Mutating a minibinder against Listeria innocua lin0497

The target is the UPF0291 protein lin0497 from Listeria innocua serovar 6a.

Target sequence: MKLLLKNINELAAKQKSEGLTAFEKERQAALRQEYLKKIRGTVQDNLHHVTIIDPLGDDVTPKKLKEIQAELRG

Starting minibinder: SPTMRDIVEEMLNLLDVNSLEELVRVEKRVVRLIKKVKGPEAKKIADKGEKKLDAAEENEDYDVVPRTEIHKDIIRIVNQ

Structure prediction before any mutation:
């Protein structure tokens, strides 16, 4: 993560000061997609354990999350 | 807590984002929901996140989004 963020920020700074070549624009797009992939993984890893119980004892966990948990053989 | 259910539901939208612009839009919606959560930690996260996400969207400079890492702060609230 630390090196990925450094590379993204360096290209953003260069884009503002000088602009980017076509190769650098493709590298920027690839780095952005790698960052998004890491964010999606972090969110999934942390949410698939979550259960929300209301004060009445009912499970009100969103259906989409329950479907994801079932697919992970949870 | 109905507010926590809504926060989790919006966090699930992060799994479908395909651009930094979409990431910022979803994170802003979550921050607005966090403002409804009582407590000093939630308020601090909401104020910090709103300021940084508004700046990213206003300037059309989405490369600052990786530096905020607000998704980690949001996950911490959800896991309380």
């Amino acid at each position: 993560m630390k090196l990925l963020l450094k590379n993204i920020n360096e290209l953003a700074a260069k884009q503002k000061s000088e602009g980017l070549t076509a190769f650098e624009k493709e590298r920027q797009a690839a780095l952005r997609q790698e960052y998004l992939k890491k964010i999606r993984g972090t969110v999934q890893d942390n949410l698939h354990h979550v259960t929300i119980i209301d004060p009445l004892g009912d499970d009100v966990t969103p259906k989409k999350l329950k479907e994801i948990q079932a697919e992970l053989r949870g | 807590s109905p507010t926590m259910r809504d926060i989790v539901e919006e966090m699930l939208n992060l799994l479908d984002v395909n651009s930094l612009e979409e990431l910022v839009r979803v994170e802003k919606r979550v921050v607005r929901l966090i403002k409804k959560v009582k407590g000093p930690e939630a308020k601090k996260i909401a104020d910090k996140g709103e300021k940084k996400l508004d700046a990213a969207e206003e300037n059309e400079d989405y490369d600052v989004v990786p530096r905020t890492e607000i998704h980690k702060d949001i996950i911490r609230i959800v896991n309380q």

Everything we say about binding is inferred from predicted structures, and neither structures nor outcomes have been measured.

1. We begin with Met4Ile and Leu23Asp. In the starting binder, our first baseline, Met4 grazes target Ile52 and Leu23 rests against target Leu36. The mutant is predicted to be about as effective a binder as the baseline, which we keep. Ile4 still grazes the same residue, while Asp23 only brushes target Tyr35, Leu36 and Ile39. The pose shifts and two salt bridges disappear, perhaps offset by new contacts elsewhere.

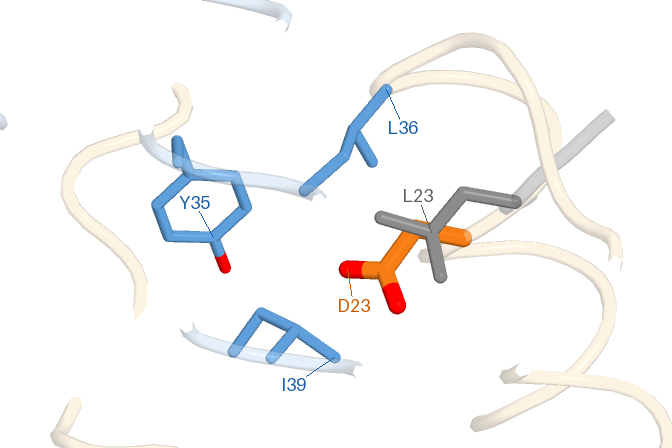
Leu23Asp beside target Tyr35, Leu36 and Ile39, with the old side chain gray, the new one orange and the target's residues blue. These views use one predicted model apiece and draw its polar contacts as dashes; the text follows the consensus of the predictions, so the two can differ.

2. Next come Ser1Val and Leu12Asp. Ser1 skims target Ile52 and Ile53, while Leu12, in helix 1, lies against target Leu47, Lys64 and Leu65. Applied to this binder, the pair is predicted to be detrimental to binding, and we drop it. Val1 makes no lasting contact. Asp12 forms a salt bridge with target Lys64 but leaves both leucines, suggesting that a charge pair cannot replace the hydrophobic packing here.

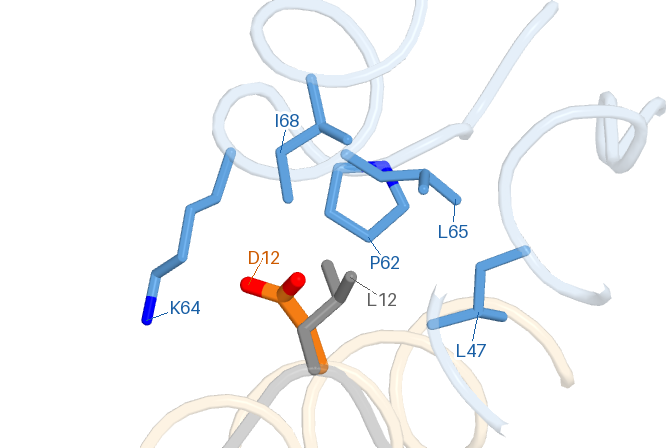
Leu12Asp with target Leu47, Lys64 and Leu65.

3. Now take Arg5Val and Leu23Arg. Arg5, in helix 1, lies across target Val60 and Pro62, and Leu23, in helix 2, meets target Leu36. With these mutations, the modelled binder appears to bind about as tightly, so the baseline stays. Val5 meets target Ile52 and Val60, and Arg23 turns to target Tyr35. Each position swaps one partner for another, which may explain the tie.

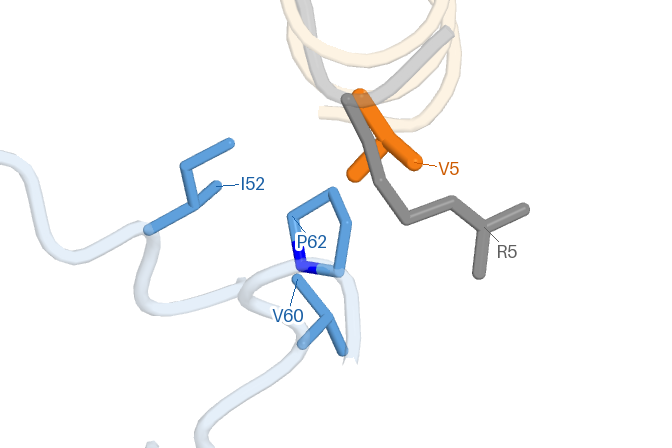
Arg5Val with target Ile52, Val60 and Pro62.

4. Val65Glu and Pro66Glu put two acids into helix 4, where Val65 brushes target Tyr35 and Pro66 sits against target Leu5, Ile8 and Tyr35. The prediction for this mutant is essentially no change in affinity, and it is not kept. Glu66 loses touch with the target, but binder Glu65 and Val64 now reach target Leu5. Neighbours seem able to cover for the proline.

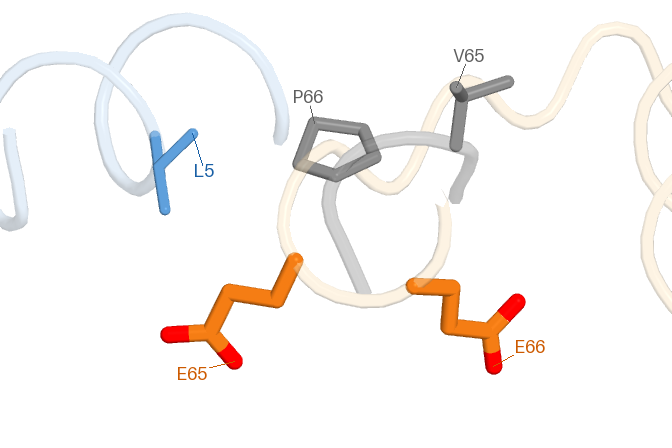
Val65Glu and Pro66Glu near target Leu5, with the old binder laid onto the new pose.

5. This mutant combines Leu14Gln, Asn18Ile and Asp63Phe. Leu14, in helix 1, touches target Val43. In the binder's loops, Asn18 makes a backbone hydrogen bond to target Gln33, and Asp63 touches target Ile8 and Ala12 and pairs with target Arg32. Predicted binding worsens slightly, so the baseline stands. Gln14 and Ile18 keep their partners, while Phe63 leans on target Ile8 and Arg32 without a salt bridge. Mutants 1 and 4 lose that bridge at no clear cost, so the cause is uncertain.

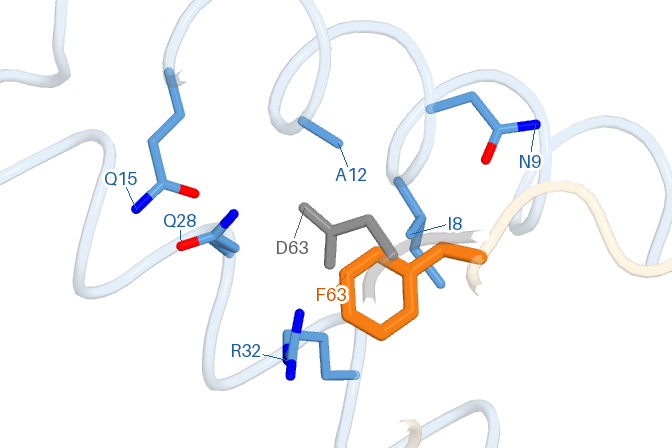
Asp63Phe with target Ile8, Ala12 and Arg32.

6. Consider Glu9Leu, Pro66Glu and Ile75Leu. Glu9 grazes target Pro62, Pro66 covers target Leu5, Ile8 and Tyr35, and Ile75, in helix 4, meets target Thr42, Val43 and Asn46. Our calculations indicate that the trio is roughly neutral toward complex formation, and we leave it behind. Leu9 settles on target Pro62, Glu66 hydrogen-bonds to target Asn9, and Leu75 keeps all three partners, as one might expect of a similar hydrophobic side chain.

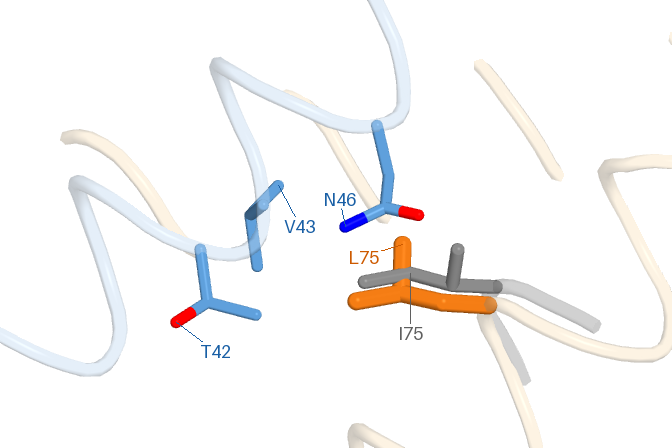
Ile75Leu with target Thr42, Val43 and Asn46.

7. Val78Met is a single mutation late in helix 4, where the valine touches target Val50. This mutant is predicted to bind about as well as the baseline, which remains. The longer methionine reaches target Leu47 as well as Val50, while contacts rearrange at the helix's other end. The extra reach apparently brings no net benefit.

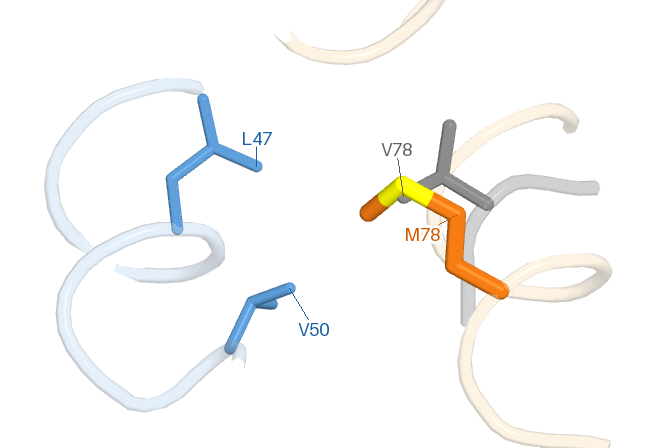
Val78Met with target Leu47 and Val50.

8. Now we have Leu12Tyr, Val65Met and Pro66Tyr. Leu12 sits against target Leu47, Lys64 and Leu65, Val65 skims target Tyr35, and Pro66 contacts target Leu5, Ile8 and Tyr35. Together, the mutations are predicted to be detrimental to binding and are discarded. Met65 and Tyr66 retain the old partners, but Tyr12 exchanges target Lys64 for Ile68, and binder Arg5 and Val8 let go of target Val60 and Pro62, respectively. The bulky, polar-tipped tyrosine may displace helix 1, though we cannot separate the three changes.

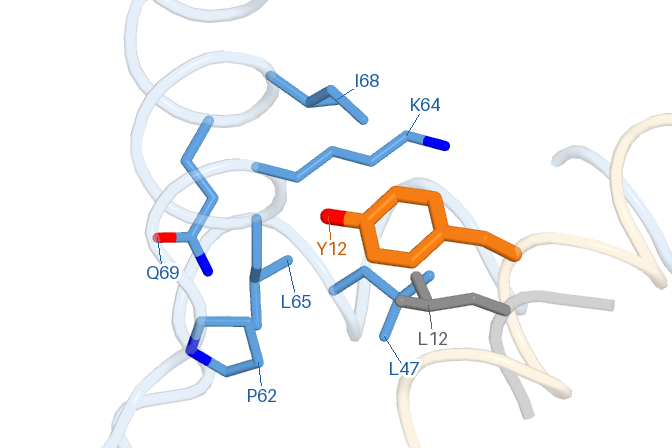
Leu12Tyr with target Leu47, Lys64, Leu65 and Ile68.

9. Leu14Gln returns, this time with Glu69Val. Leu14 contacts target Val43, and Glu69, in helix 4, contacts target Leu5. Predicted binding holds, and the baseline is unchanged. Gln14 still meets target Val43, while Val69 has no stable partner. Neither original side chain seems essential, which hints that the slight loss in mutant 5 involves its other mutations.

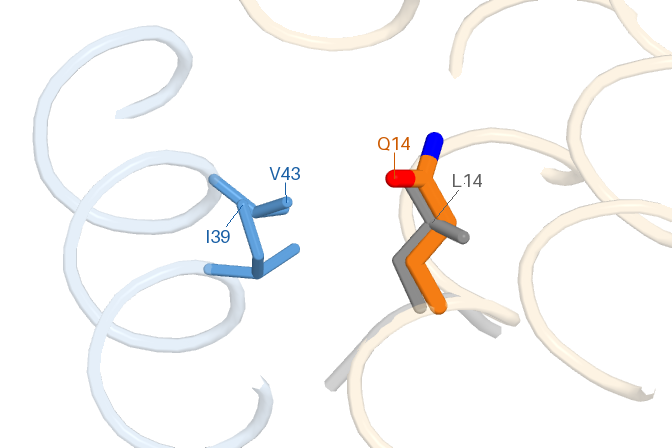
Leu14Gln with target Ile39 and Val43.

10. Leu12Phe alone replaces the leucine that lies against target Leu47, Lys64 and Leu65. Here we compute about the same affinity, so leucine stays. Phe12 keeps all three partners and adds target Ile68. The site evidently has room for a nonpolar ring, but does not seem to reward the extra size.

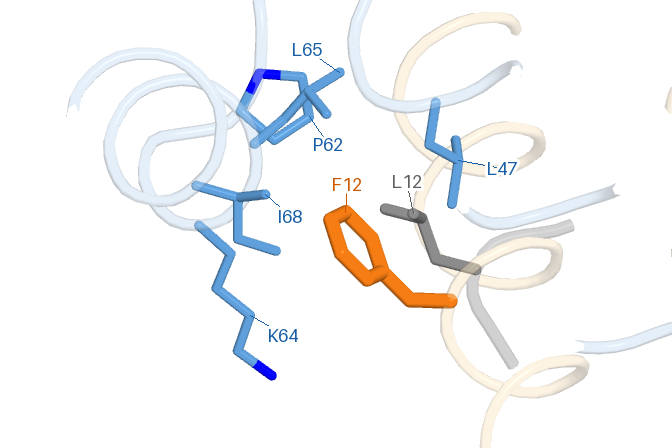
Leu12Phe with target Leu47, Lys64, Leu65 and Ile68.

11. Take Leu12Pro, Asn13Glu and Ile75Asn together. Leu12 contacts target Leu47, Lys64 and Leu65, Asn13 has no regular partner, and Ile75 contacts target Thr42, Val43 and Asn46. Modelled binding worsens, and we drop the mutant. Pro12 touches target Leu47 and Ile68, Glu13 remains unengaged, and Asn75 only skims target Asn46 and Val50. Proline lacks the backbone hydrogen that a helix uses for bonding and may distort helix 1, while the polar asparagine gives up packing on helix 4. Either could be responsible.

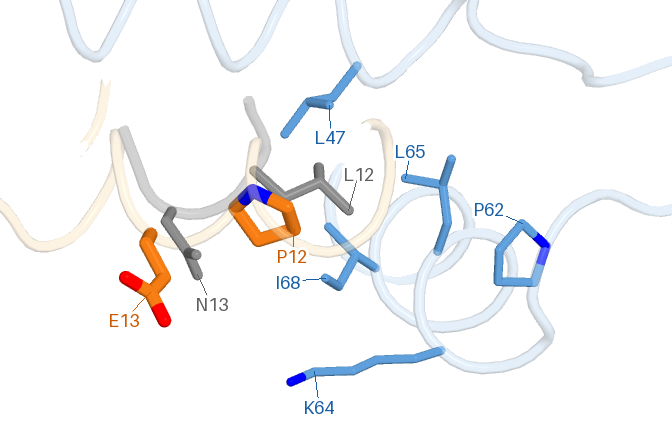
Leu12Pro and Asn13Glu with target Leu47, Lys64, Leu65 and Ile68.

12. Glu9Tyr and Asn79Tyr add rings to helices 1 and 4. Glu9 only grazes target Pro62, as Asn79 does target Asn46 and Val50. Our calculations find the pair about neutral toward complex formation, so it is not carried forward. Tyr9 rests on target Pro62. Tyr79 lies against target Asn46, Leu47 and Val50 and hydrogen-bonds to the backbone of the first two. However, binder Ile75 loses target Val43 and binder Val78 loses target Val50, so the gains may come at the neighbours' expense.

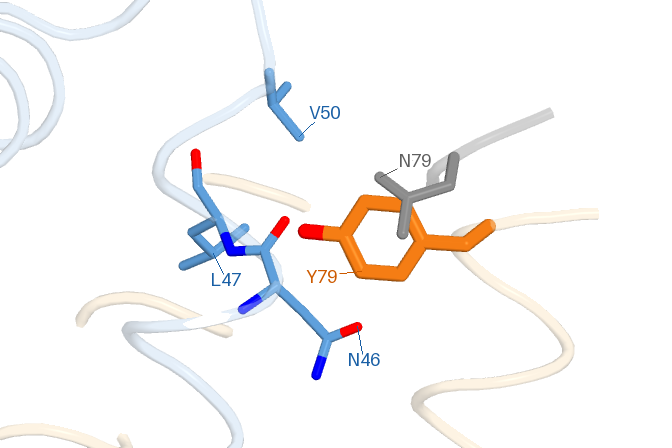
Asn79Tyr with target Asn46, Leu47 and Val50.

13. Val65Ile adds one carbon to a helix 4 residue that brushes target Tyr35. With this mutation, the modelled binder appears to bind slightly more tightly, and it becomes the baseline. Ile65 itself makes no lasting target contact. Elsewhere, binder Met4, Met11 and Leu23 pick up target Ile52, Leu47 and Ile39, respectively, while binder Pro66 disengages. The small benefit is probably indirect, perhaps a change in how the binder sits.

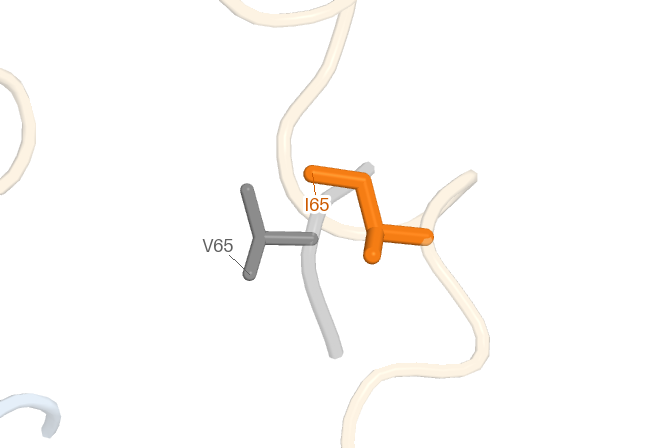
Val65Ile, with the old binder laid onto the new pose and no target residue near enough to draw.

14. On that baseline come Glu27Met and Val31Leu in helix 2 and Pro66Val in helix 4. None of the three old residues now holds a target contact. The prediction is a gain in affinity, and all three mutations join the baseline. Val66 nestles against target Leu5, Ile8 and Tyr35, Met27 grazes target Ile39, and Leu31 stays off the target. Covering that hydrophobic patch with valine is a plausible reason, but the helix 2 changes may also help, and no mutant isolates them.

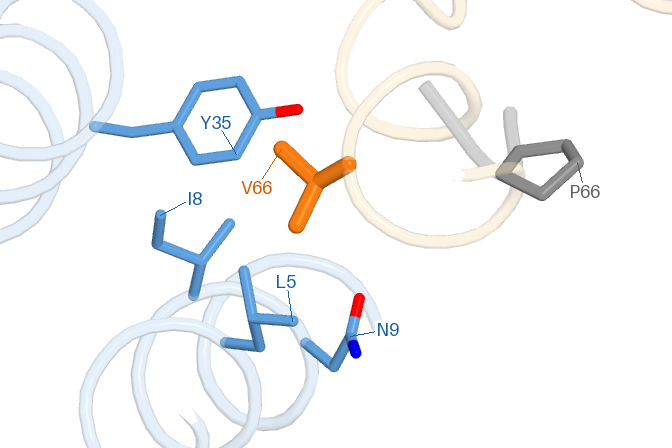
Pro66Val with target Leu5, Ile8, Asn9 and Tyr35, the old binder laid onto the new pose.

15. Arg5Phe, Leu20Phe and Arg67Tyr introduce three aromatics. Arg5 lies on target Val60 and Pro62 and hydrogen-bonds to the valine's backbone. Leu20, in helix 2, meets target Arg32, Tyr35 and Leu36. Arg67, in helix 4, touches and hydrogen-bonds to target Asn9, close to target Lys16. This mutant is predicted to be a weaker binder than the baseline and is set aside. Phe20 keeps its partners, but Phe5 retains only target Pro62, and Tyr67 merely rests on target Asn9. The lost hydrogen bonds or the added bulk could be to blame.

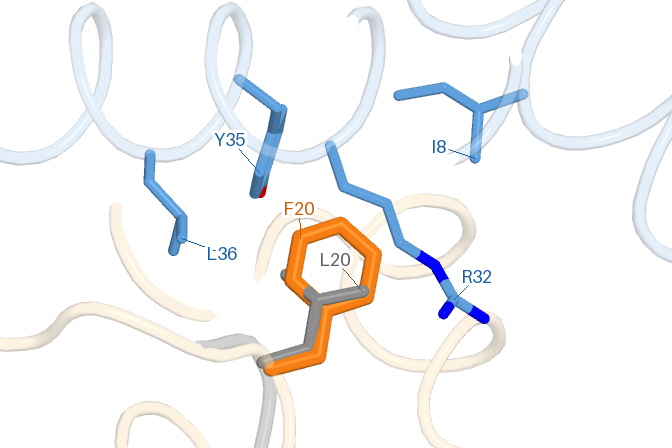
Leu20Phe with target Ile8, Arg32, Tyr35 and Leu36.

16. Arg67Ile and Asn79Leu both fall in helix 4. Arg67 hydrogen-bonds to target Asn9 and sits near the like charge of target Lys16, while Asn79 skims target Asn46. Applied to this binder, the pair is predicted to be beneficial for binding, giving a new baseline. Ile67 only brushes target Tyr35, and Leu79 settles against target Asn46. Binder Asp63 and Val64 now hydrogen-bond to target Asn9, and the valine gains target Leu5. Relief of charge repulsion and the new packing may both contribute, and the arginine's hydrogen bond seems replaceable.

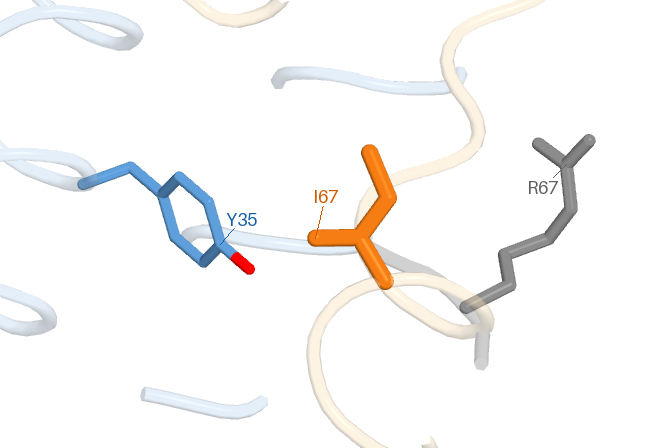
Arg67Ile near target Tyr35, with the old binder laid onto the new pose.

17. Val64Leu lengthens a residue early in helix 4 that contacts target Leu5, Ile8 and Tyr35 and makes a backbone hydrogen bond to target Asn9. With it, the binder is predicted to bind less tightly, so valine stays. Leu64 keeps target Ile8 and Tyr35 but loses target Leu5 and the hydrogen bond, and binder Asp63 also releases target Asn9. The compact valine probably allows a close approach that leucine prevents.

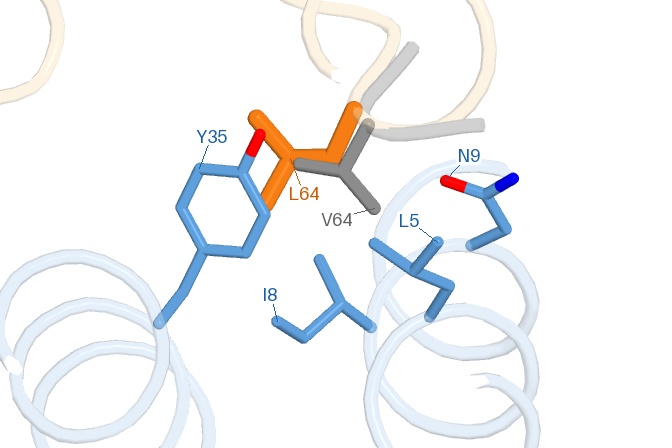
Val64Leu with target Leu5, Ile8, Asn9 and Tyr35.

The best design overall is mutant 16, which carries Glu27Met, Val31Leu, Val65Ile, Pro66Val, Arg67Ile and Asn79Leu. It is predicted to bind far better than the starting binder, and its interface is modelled with confidence.

Final sequence: SPTMRDIVEEMLNLLDVNSLEELVRVMKRVLRLIKKVKGPEAKKIADKGEKKLDAAEENEDYDVIVITEIHKDIIRIVLQ

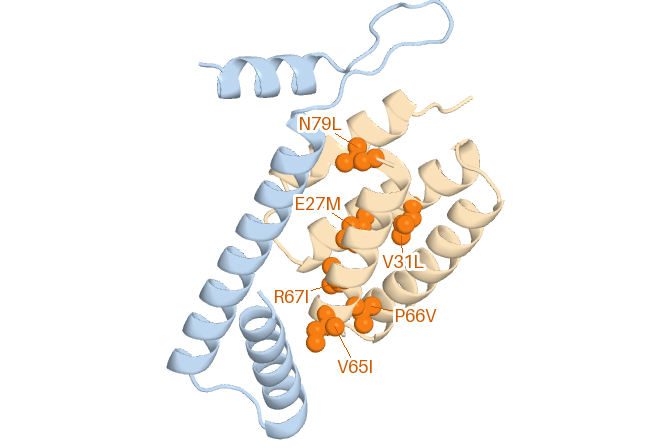
The whole final complex, with the target pale blue, the binder pale orange and the side chains that differ from the start as orange spheres.

So what does this target want? The predictions favor a largely hydrophobic interface supported by hydrogen bonds. On helix 1, binder position 12 suits leucine or phenylalanine against target Leu47, Lys64 and Leu65. Around it, binder Val8, Met11 and Leu15 supply more nonpolar packing, binder Arg5 bonds to the backbone of target Val60, and binder Asp16 pairs with target Lys64. On helix 2, Leu20 and Leu23 cover the area around target Tyr35 and Leu36, although position 23 tolerates charged replacements.

On helix 4, the predictions favor a compact valine at position 64, fitted against target Leu5, Ile8 and Tyr35 and bonded through the backbone to target Asn9. They also favor branched hydrophobic residues at binder positions 65 to 67, though the last two make little direct contact in the final complex. Farther along, binder Ile75 and Leu79 provide aliphatic packing on target Asn46. The evidence for positions 66, 67 and 79 comes only from combined mutations.

The predictions argue against leucine at binder position 64 and, less directly, against a positive charge near target Lys16, against aspartate, tyrosine or proline at binder position 12, and against asparagine at binder position 75. They give little reason to add bulk simply to touch more of the target.